Target, chorismate mutase from the Nitrospinae/Tectomicrobia group: MTDGLAALRRRIEECDAEIVRWVNARLKVCQEVGRVKNERGMAVRAPEREREVIAKALRLSQGPCSPEVLEKLFRLLIDAAIALEEGEQPPRRGKRA

Starting antibody Fv, numbered sequentially along each chain: VH: QVQLVQSGAEVKKPGSSVKVSCKASGGSVRLYIVSWVRQAPGQGLEYLGWIYSKLQFPKYNEKFKGRVTITADKSTSTAYMELSSLRSEDTAVYYCARVNVGGGPQGGPLGYWGQGTMVTVSS VL: DVVMTQSPLSLPVTLGQPASISCRSSQSFENSLSFTNFYWFQQRPGQSPRRLIYKISSRTSGVPDRFSGSGSGTDFTLKISRVEAEDVGVYYCMQENPDYDTFGQGTKLEIK

The predicted pose of the binder on its target:
Amino acid sequence: MTDGLAALRRRIEECDAEIVRWVNARLKVCQEVGRVKNERGMAVRAPEREREVIAKALRLSQGPCSPEVLEKLFRLLIDAAIALEEGEQPPRRGKRA
Amino acid sequence: QVQLVQSGAEVKKPGSSVKVSCKASGGSVRLYIVSWVRQAPGQGLEYLGWIYSKLQFPKYNEKFKGRVTITADKSTSTAYMELSSLRSEDTAVYYCARVNVGGGPQGGPLGYWGQGTMVTVSS
Amino acid sequence: DVVMTQSPLSLPVTLGQPASISCRSSQSFENSLSFTNFYWFQQRPGQSPRRLIYKISSRTSGVPDRFSGSGSGTDFTLKISRVEAEDVGVYYCMQENPDYDTFGQGTKLEIK
């Protein structure tokens, strides 16, 4: 009986490990994107693409995560990705945001 | 409980336009993504497009490119689908369907459907 | 574009007997880069569609356990273990990728 809660907690920990792994995997790809943008002289910010990423994430979700929570999660991921992409740009006065 | 309430039936002439509304009511859940699907008499379901209402980001079925416009009003929790240059082949029941509602397995894509709006196109 | 092909399109069944509906996708869902979801819908005569199955095999709340979904890759199946009178209607498979939805043609289930 008490092992039922412990088993559920182990399942949550497995999920947590996957979340951490995939967040870092995504960010590694974003570093590569930043290098490509630098090589091509492209802006880091892409507002329509950012909206598209969130919209597509919401379409993928089958719950139980609320859309409000999922939007916030993906906003955080996008902001983290932008910071990494900006770090792949040469130091300068910068492009206007 | 969440309900999707659509505007009433319409009879239209060829060449005109129709705008169907879909309002979320009866709950605390706002419209986030609304899909539009139609069904001609005796026919199957056909996807028209969807909109992420909060950021005003629509996507359309290319079959209807240039004729369909999907919009949303966040303040009224209402989505709209407008179909222009109507033809007799556009006679159908038009459904809105909702993506992602908190609580239970009724959520997620197309888990809630409006009652349908019959649009008849005849001369 | 992903195309969903159902068979059969018409399915007369004797009450109490099993029924099986197939749906084939033009693209595989097993690619690790695929972000495609798979559903089954039921539309009873005169009603809006309702979702029966999501994630290939998960039943929507209130759907009887005589309904089951299965499949992988390009081939998916909806089974009804024992058909009841209330099961009359049209059944649609659907894929959902991040950009668009695609429905199968529908399978009309009738009691003979």

Every structure and binding effect described here is inferred by computation, not observed in an experiment.

Step 1. With the starting antibody as the template, is light Pro98→Phe favourable or unfavourable for binding?

Result: Predicted to be unfavourable, so the template stands. In CDR-L3, light Pro98 rests against target Lys56 and Leu60 and makes a backbone hydrogen bond to target Arg59. The phenylalanine variant has no reliably modelled pose, so crowding by the larger ring is only a possible explanation.

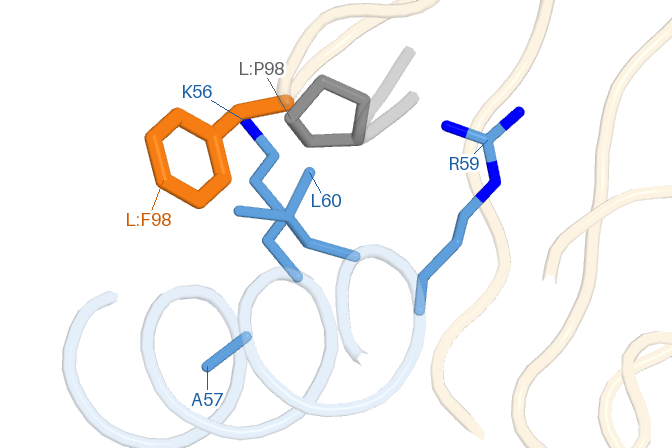
Light Pro98→Phe near target Lys56, Arg59 and Leu60, with the old side chain gray, the new one orange and target residues blue. Each close-up shows one of several predicted models, with close polar atoms joined by dashes; the text counts only contacts that most of the models share.

Step 2. Does light Asn97→Asp impair binding?

Result: No; predicted binding is left intact, and the template keeps asparagine. Both residues hydrogen-bond to target Arg59 through their backbone, which may be why the side-chain change matters little.

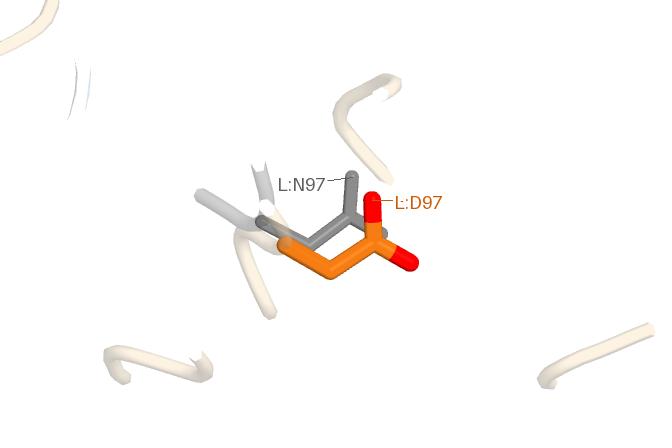
Light Asn97→Asp, with no target residue near enough to be drawn.

Step 3. How is heavy Lys59→Gln expected to compare with the template?

Result: Binding is likely impaired, and lysine stays. This CDR-H2 lysine only grazes target Glu52, but its positive charge may supply an attraction that neutral glutamine lacks. The variant's pose is too uncertain to confirm this.

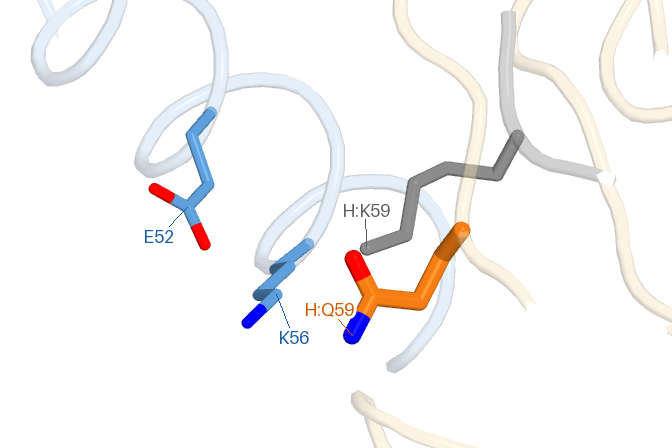
Heavy Lys59→Gln beside target Glu52 and Lys56.

Step 4. What is the binding outcome of light Pro98→Trp + light Asp99→Tyr?

Result: A predicted reduction, so neither is kept. Light Asp99 forms a salt bridge with target Lys56, which tyrosine cannot replace, and tryptophan adds bulk where proline fits against target Lys56 and Leu60. Either could hurt, but there is no dependable pose to inspect.

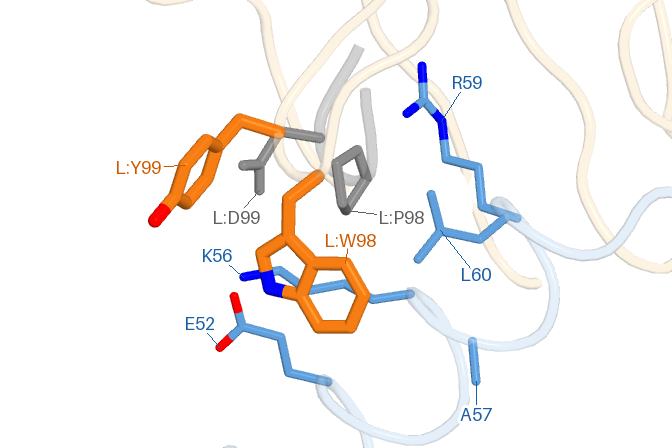
Light Pro98→Trp + light Asp99→Tyr near target Glu52, Lys56, Arg59 and Leu60.

Step 5. Is light Asp99→Thr favourable or unfavourable?

Result: Unfavourable for predicted binding, and aspartate remains. Threonine removes a negative charge close to target Glu52, but also gives up the salt bridge to target Lys56. The attraction plausibly outweighs the repulsion, although this variant cannot be placed with confidence.

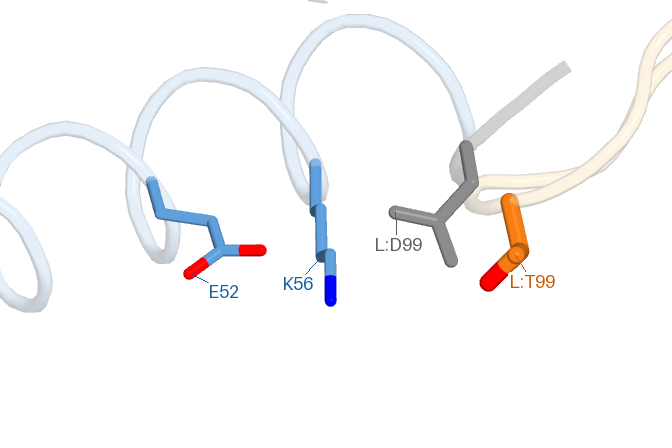
Light Asp99→Thr with target Glu52 and Lys56.

Step 6. Does light Glu96→Arg impair binding?

Result: No, it improves predicted binding and joins the template. Both residues lie against target Arg59, but arginine also hydrogen-bonds to its backbone. Elsewhere, heavy Trp50 gains contact with target Lys56 and light Thr36 makes a backbone hydrogen bond to target Gln62, while heavy Tyr32 loses its hydrogen bond to target Glu68. The gains apparently outweigh both that loss and the closeness of two positive charges.

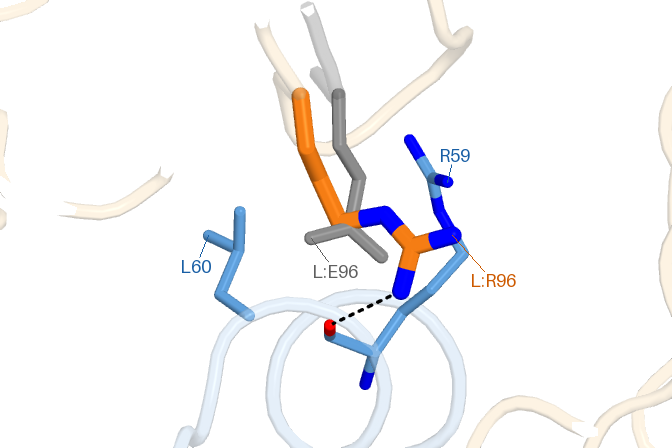
Light Glu96→Arg beside target Arg59 and Leu60.

Step 7. What is expected of heavy Val99→Asp + light Phe35→Leu relative to the template?

Result: Likely improved binding, and both are carried forward. Neither old residue holds a steady contact in the template. Heavy Asp99 now brushes target Arg59, and light Leu35 brushes target Leu60 and Gln62. Meanwhile, the salt bridge from heavy Arg30 to target Glu68 disappears, along with contacts from heavy Pro109 and light Tyr100. An acid near target Arg59 could help, but the contacts do not clearly explain the gain.

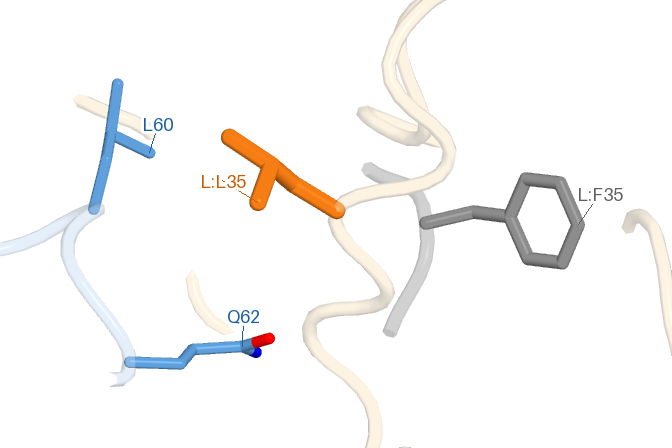
Light Phe35→Leu near target Leu60 and Gln62.

Step 8. What is the binding outcome of heavy Ile33→Pro + heavy Gly102→Tyr + light Pro98→Ala?

Result: A predicted improvement, and all three enter the template. In CDR-H3, heavy Gly102 hardly reaches the target, whereas tyrosine lies along the stretch from target Gln62 to Pro67. A broad ring may suit this loop, whose small residues leave the backbone accessible.

Heavy Pro33 trades isoleucine's contacts with target Leu58 and Arg59 for target Pro67. Light Ala98 keeps target Lys56 as a partner and restores the contact with target Leu60 and the backbone hydrogen bond to target Arg59. Heavy Arg30 regains its salt bridge, heavy Trp50 meets target Leu58, and heavy Tyr52 shifts from target Ala55 to Pro67, losing its hydrogen bond to target Glu71. No single substitution can take the credit.

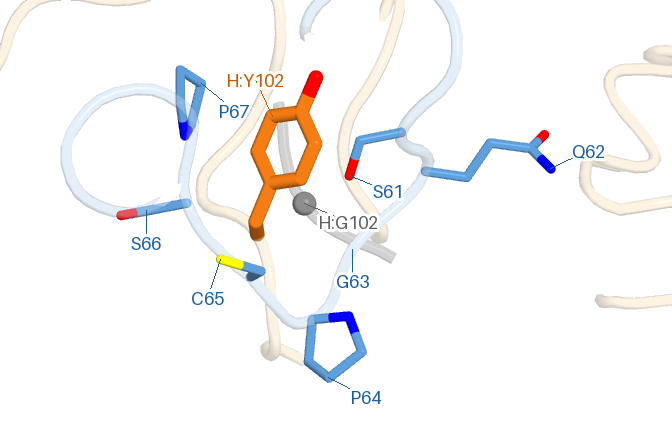
Heavy Gly102→Tyr alongside target Ser61 through Pro67.

Step 9. Is heavy Leu55→Phe + heavy Gly103→Asn favourable or unfavourable?

Result: Predicted to be strongly unfavourable, so both are dropped. Heavy Leu55, in CDR-H2, sits on the target helix at Arg51, Ile54 and Ala55. Phenylalanine keeps these partners and reaches target Glu71, but heavy Pro33 leaves target Pro67 and heavy Trp50 leaves target Leu58. The ring may shift the surrounding fit. Heavy Asn103 loses glycine's faint contact with target Pro64.

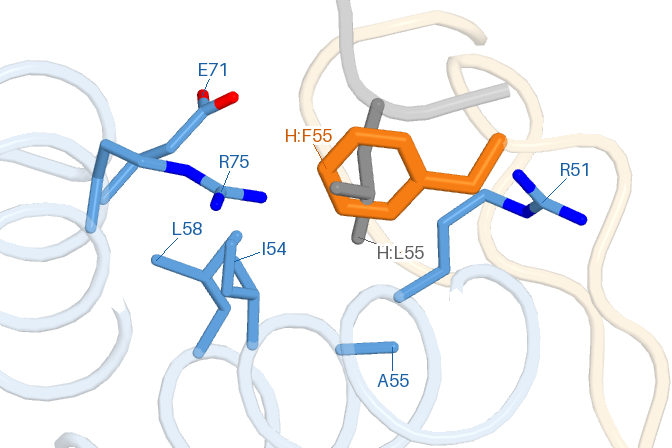
Heavy Leu55→Phe among target Arg51, Ile54, Ala55 and Glu71.

Step 10. Does heavy Leu55→Phe alone impair binding?

Result: Yes, predicted binding is severely impaired, and leucine stays. Phenylalanine touches the same helix residues, yet heavy Pro33 and Tyr52 both lose target Pro67, and heavy Trp50 loses target Leu58. This substitution is enough to cause a large drop, probably because its bulkier, rigid ring unsettles neighbouring contacts.

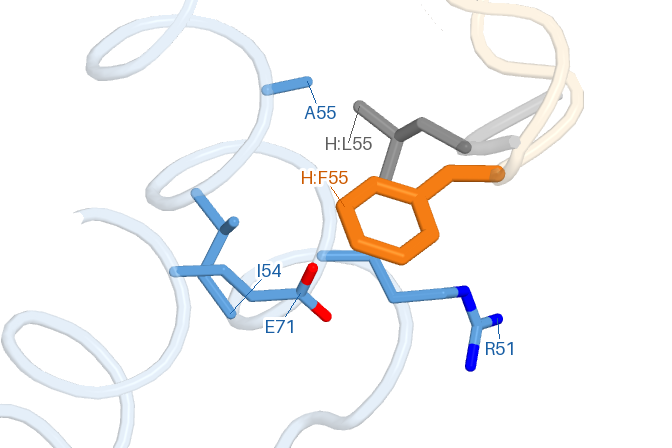
Heavy Leu55→Phe near target Arg51, Ile54, Ala55 and Glu71, with the old binder overlaid on the new pose.

Step 11. How is heavy Gly108→Asn + light Thr36→Asn expected to compare with the template?

Result: Binding is likely impaired, and neither is retained. Heavy position 108 only skims target Gln62 either way, but light Asn36 lacks threonine's backbone hydrogen bond to it. Heavy Tyr102 also loses target Gln62 and Gly63. A looser hold on this loop is a plausible cause, and either substitution could be responsible.

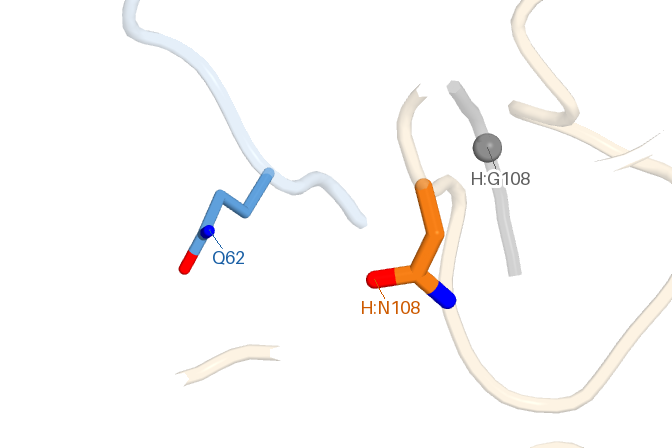
Heavy Gly108→Asn beside target Gln62.

Step 12. What is the binding outcome of heavy Tyr102→Ile + light Tyr100→Ile?

Result: A large predicted reduction, so both tyrosines remain. Heavy Ile102 merely grazes target Gln62, where tyrosine covers the loop as far as target Pro67. Light Ile100 keeps the backbone hydrogen bond to target Arg59. The lost loop coverage is the likelier cause, although neither substitution is tested alone.

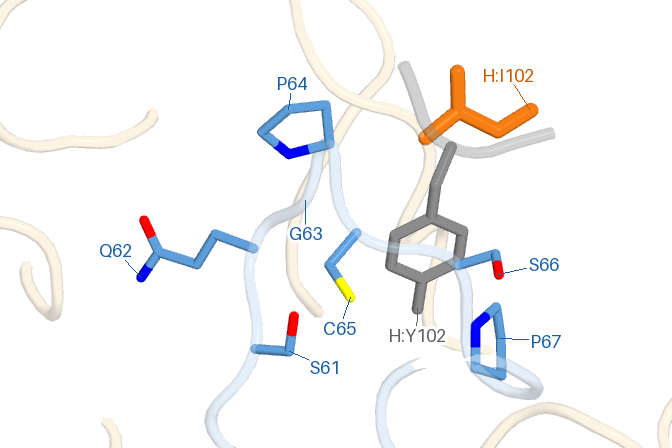
Heavy Tyr102→Ile alongside target Ser61 through Pro67.

Step 13. Is heavy Leu55→Phe + heavy Pro105→Gly favourable or unfavourable?

Result: Strongly unfavourable for predicted binding, leaving the template unchanged. Heavy Phe55 exchanges target Ala55 for Glu71, and the contacts with target Leu58 and Pro67 that vanish in step 10 vanish again. Heavy position 105 has no stable target contact with either residue, so phenylalanine probably accounts for the drop.

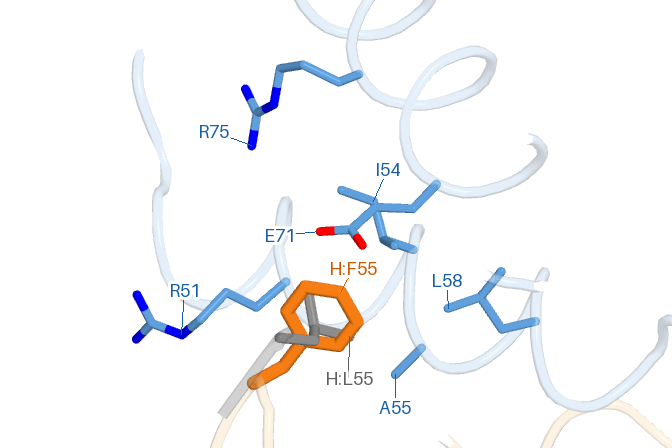
Heavy Leu55→Phe with target Arg51, Ile54, Ala55, Leu58 and Glu71.

Step 14. Does light Asp101→Gly impair binding?

Result: Yes, predicted binding falls sharply, and aspartate is kept. Light Asp101 forms a salt bridge with target Arg59, the residue around which much of CDR-L3 gathers. Glycine removes the charge and may loosen the loop, though no trustworthy pose is available to show the consequences.

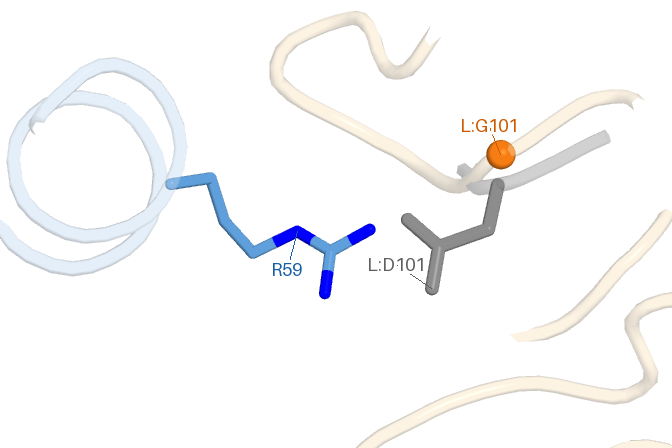
Light Asp101→Gly beside target Arg59.

Step 15. What is expected of light Asn37→Leu relative to the template?

Result: Likely comparable binding, so asparagine stays. In CDR-L1, it hydrogen-bonds to target Gln62 and the backbone of target Leu60. Leucine still presses against both but makes neither bond, and light Thr36 loses its bond to target Gln62 too. Nonpolar contact may compensate, or these bonds may offer little over bonds to water.

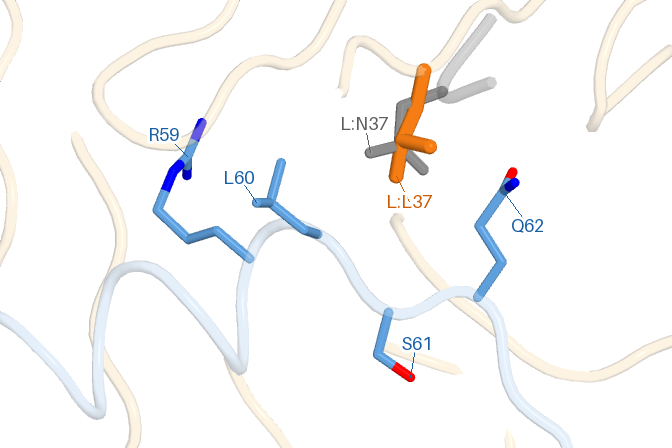
Light Asn37→Leu near target Arg59 through Gln62.

Step 16. What is the binding outcome of heavy Leu55→Phe + heavy Gln106→Val + light Tyr100→Ile?

Result: A large predicted reduction, and none is adopted. Heavy Phe55 leaves target Arg51 and reaches target Leu58 and Glu71, while heavy Pro33, Trp50 and Tyr52 lose the same contacts as in step 10. Heavy position 106 has no lasting contact before or after, and light Ile100 preserves its backbone bond. Phenylalanine is again the probable cause.

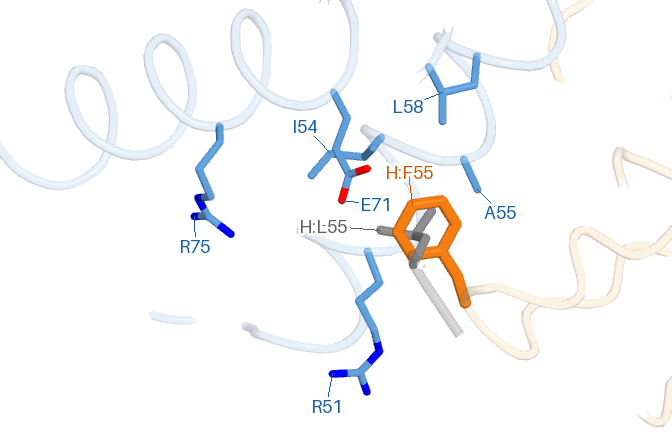
Heavy Leu55→Phe amid target Arg51, Ile54, Ala55, Leu58 and Glu71.

Step 17. Is heavy Gly103→Ala + light Leu35→Ile favourable or unfavourable?

Result: Neither; the prediction looks neutral, and the template stands. Heavy Ala103 brushes target Pro64 just as glycine does. Light Ile35 loses contact with target Leu60, and heavy Arg30 loses its salt bridge to target Glu68, suggesting that these interactions contribute little.

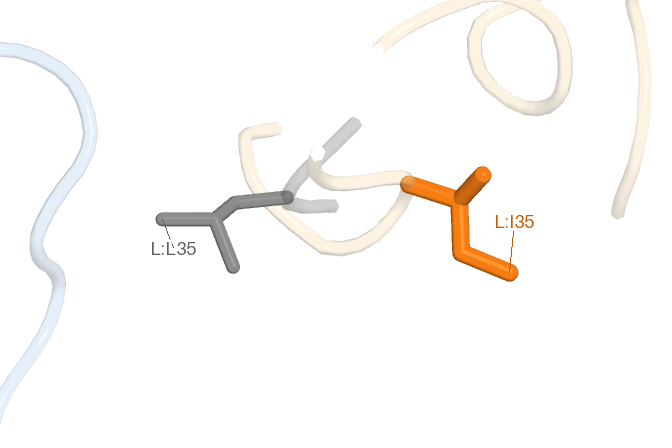
Light Leu35→Ile, with the old binder overlaid on the new pose and no target residue near enough to be drawn.

Step 18. Does heavy Phe57→Val + heavy Pro105→Gly impair binding?

Result: Yes, predicted binding is greatly impaired, and both are set aside. Heavy Phe57 spreads over target Glu48, Arg51 and Glu52, whose carbon stems can support a flat ring. Valine reaches target Ala55 instead of Glu48, while heavy Lys59 loses target Ala55 and heavy Tyr102 loses target Gln62. Heavy position 105 makes no steady contact, which points to the missing ring, but glycine could also affect CDR-H3.

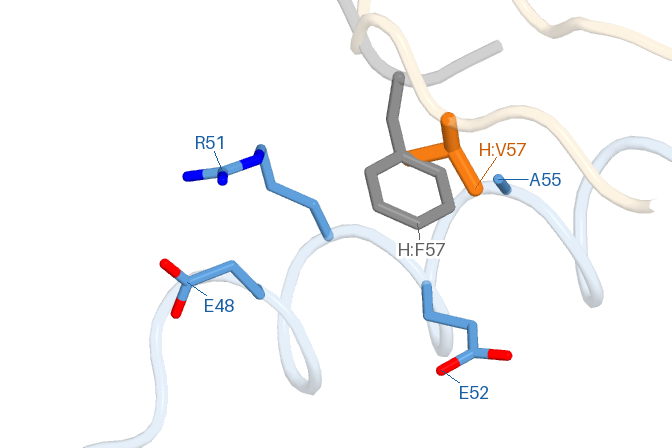
Heavy Phe57→Val near target Glu48, Arg51, Glu52 and Ala55.

The best design combines heavy Ile33→Pro + Val99→Asp + Gly102→Tyr with light Phe35→Leu + Glu96→Arg + Pro98→Ala. It is predicted to bind far better than the starting antibody, with moderate confidence in the modelled interface.

Final sequence: VH: QVQLVQSGAEVKKPGSSVKVSCKASGGSVRLYPVSWVRQAPGQGLEYLGWIYSKLQFPKYNEKFKGRVTITADKSTSTAYMELSSLRSEDTAVYYCARDNVYGGPQGGPLGYWGQGTMVTVSS VL: DVVMTQSPLSLPVTLGQPASISCRSSQSFENSLSLTNFYWFQQRPGQSPRRLIYKISSRTSGVPDRFSGSGSGTDFTLKISRVEAEDVGVYYCMQRNADYDTFGQGTKLEIK

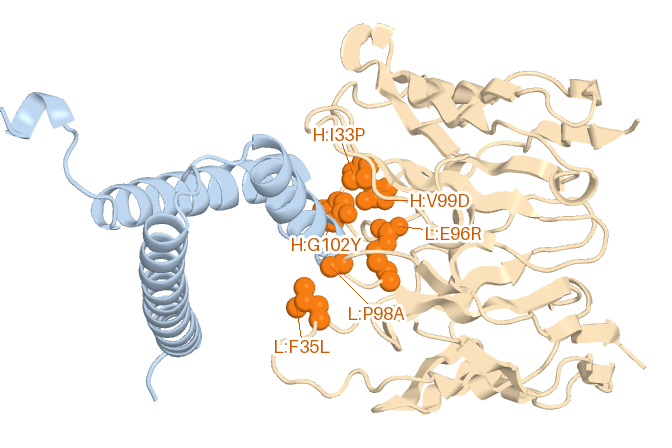
The final complex, with the target pale blue, the binder pale orange and side chains that differ from the start as orange spheres.

What does this target want from a binder?

Around target Arg59, the predictions favour an acid at light 101, backbone hydrogen bonds from CDR-L3, and arginine at light 96, the only substitution to improve the design on its own. They also favour complementary charges nearby, with light Asp99 facing target Lys56 and heavy Lys59 facing target Glu52.

Along the target helix, they favour leucine at heavy 55 and probably an aromatic ring at heavy 57. Over target Gln62 to Pro67, they favour tyrosine at heavy 102, in company with heavy Pro33 and a small residue at light 98. Heavy Asp99 and light Leu35 are supported only as a pair, while light 37 tolerates leucine and light 97 tolerates aspartate.

The predictions argue most clearly against phenylalanine at heavy 55 and glycine at light 101. They also discourage large aromatics at light 98, neutral replacements at light 99 or heavy 59, and, on the evidence of paired substitutions, smaller branched side chains at heavy 57 or 102.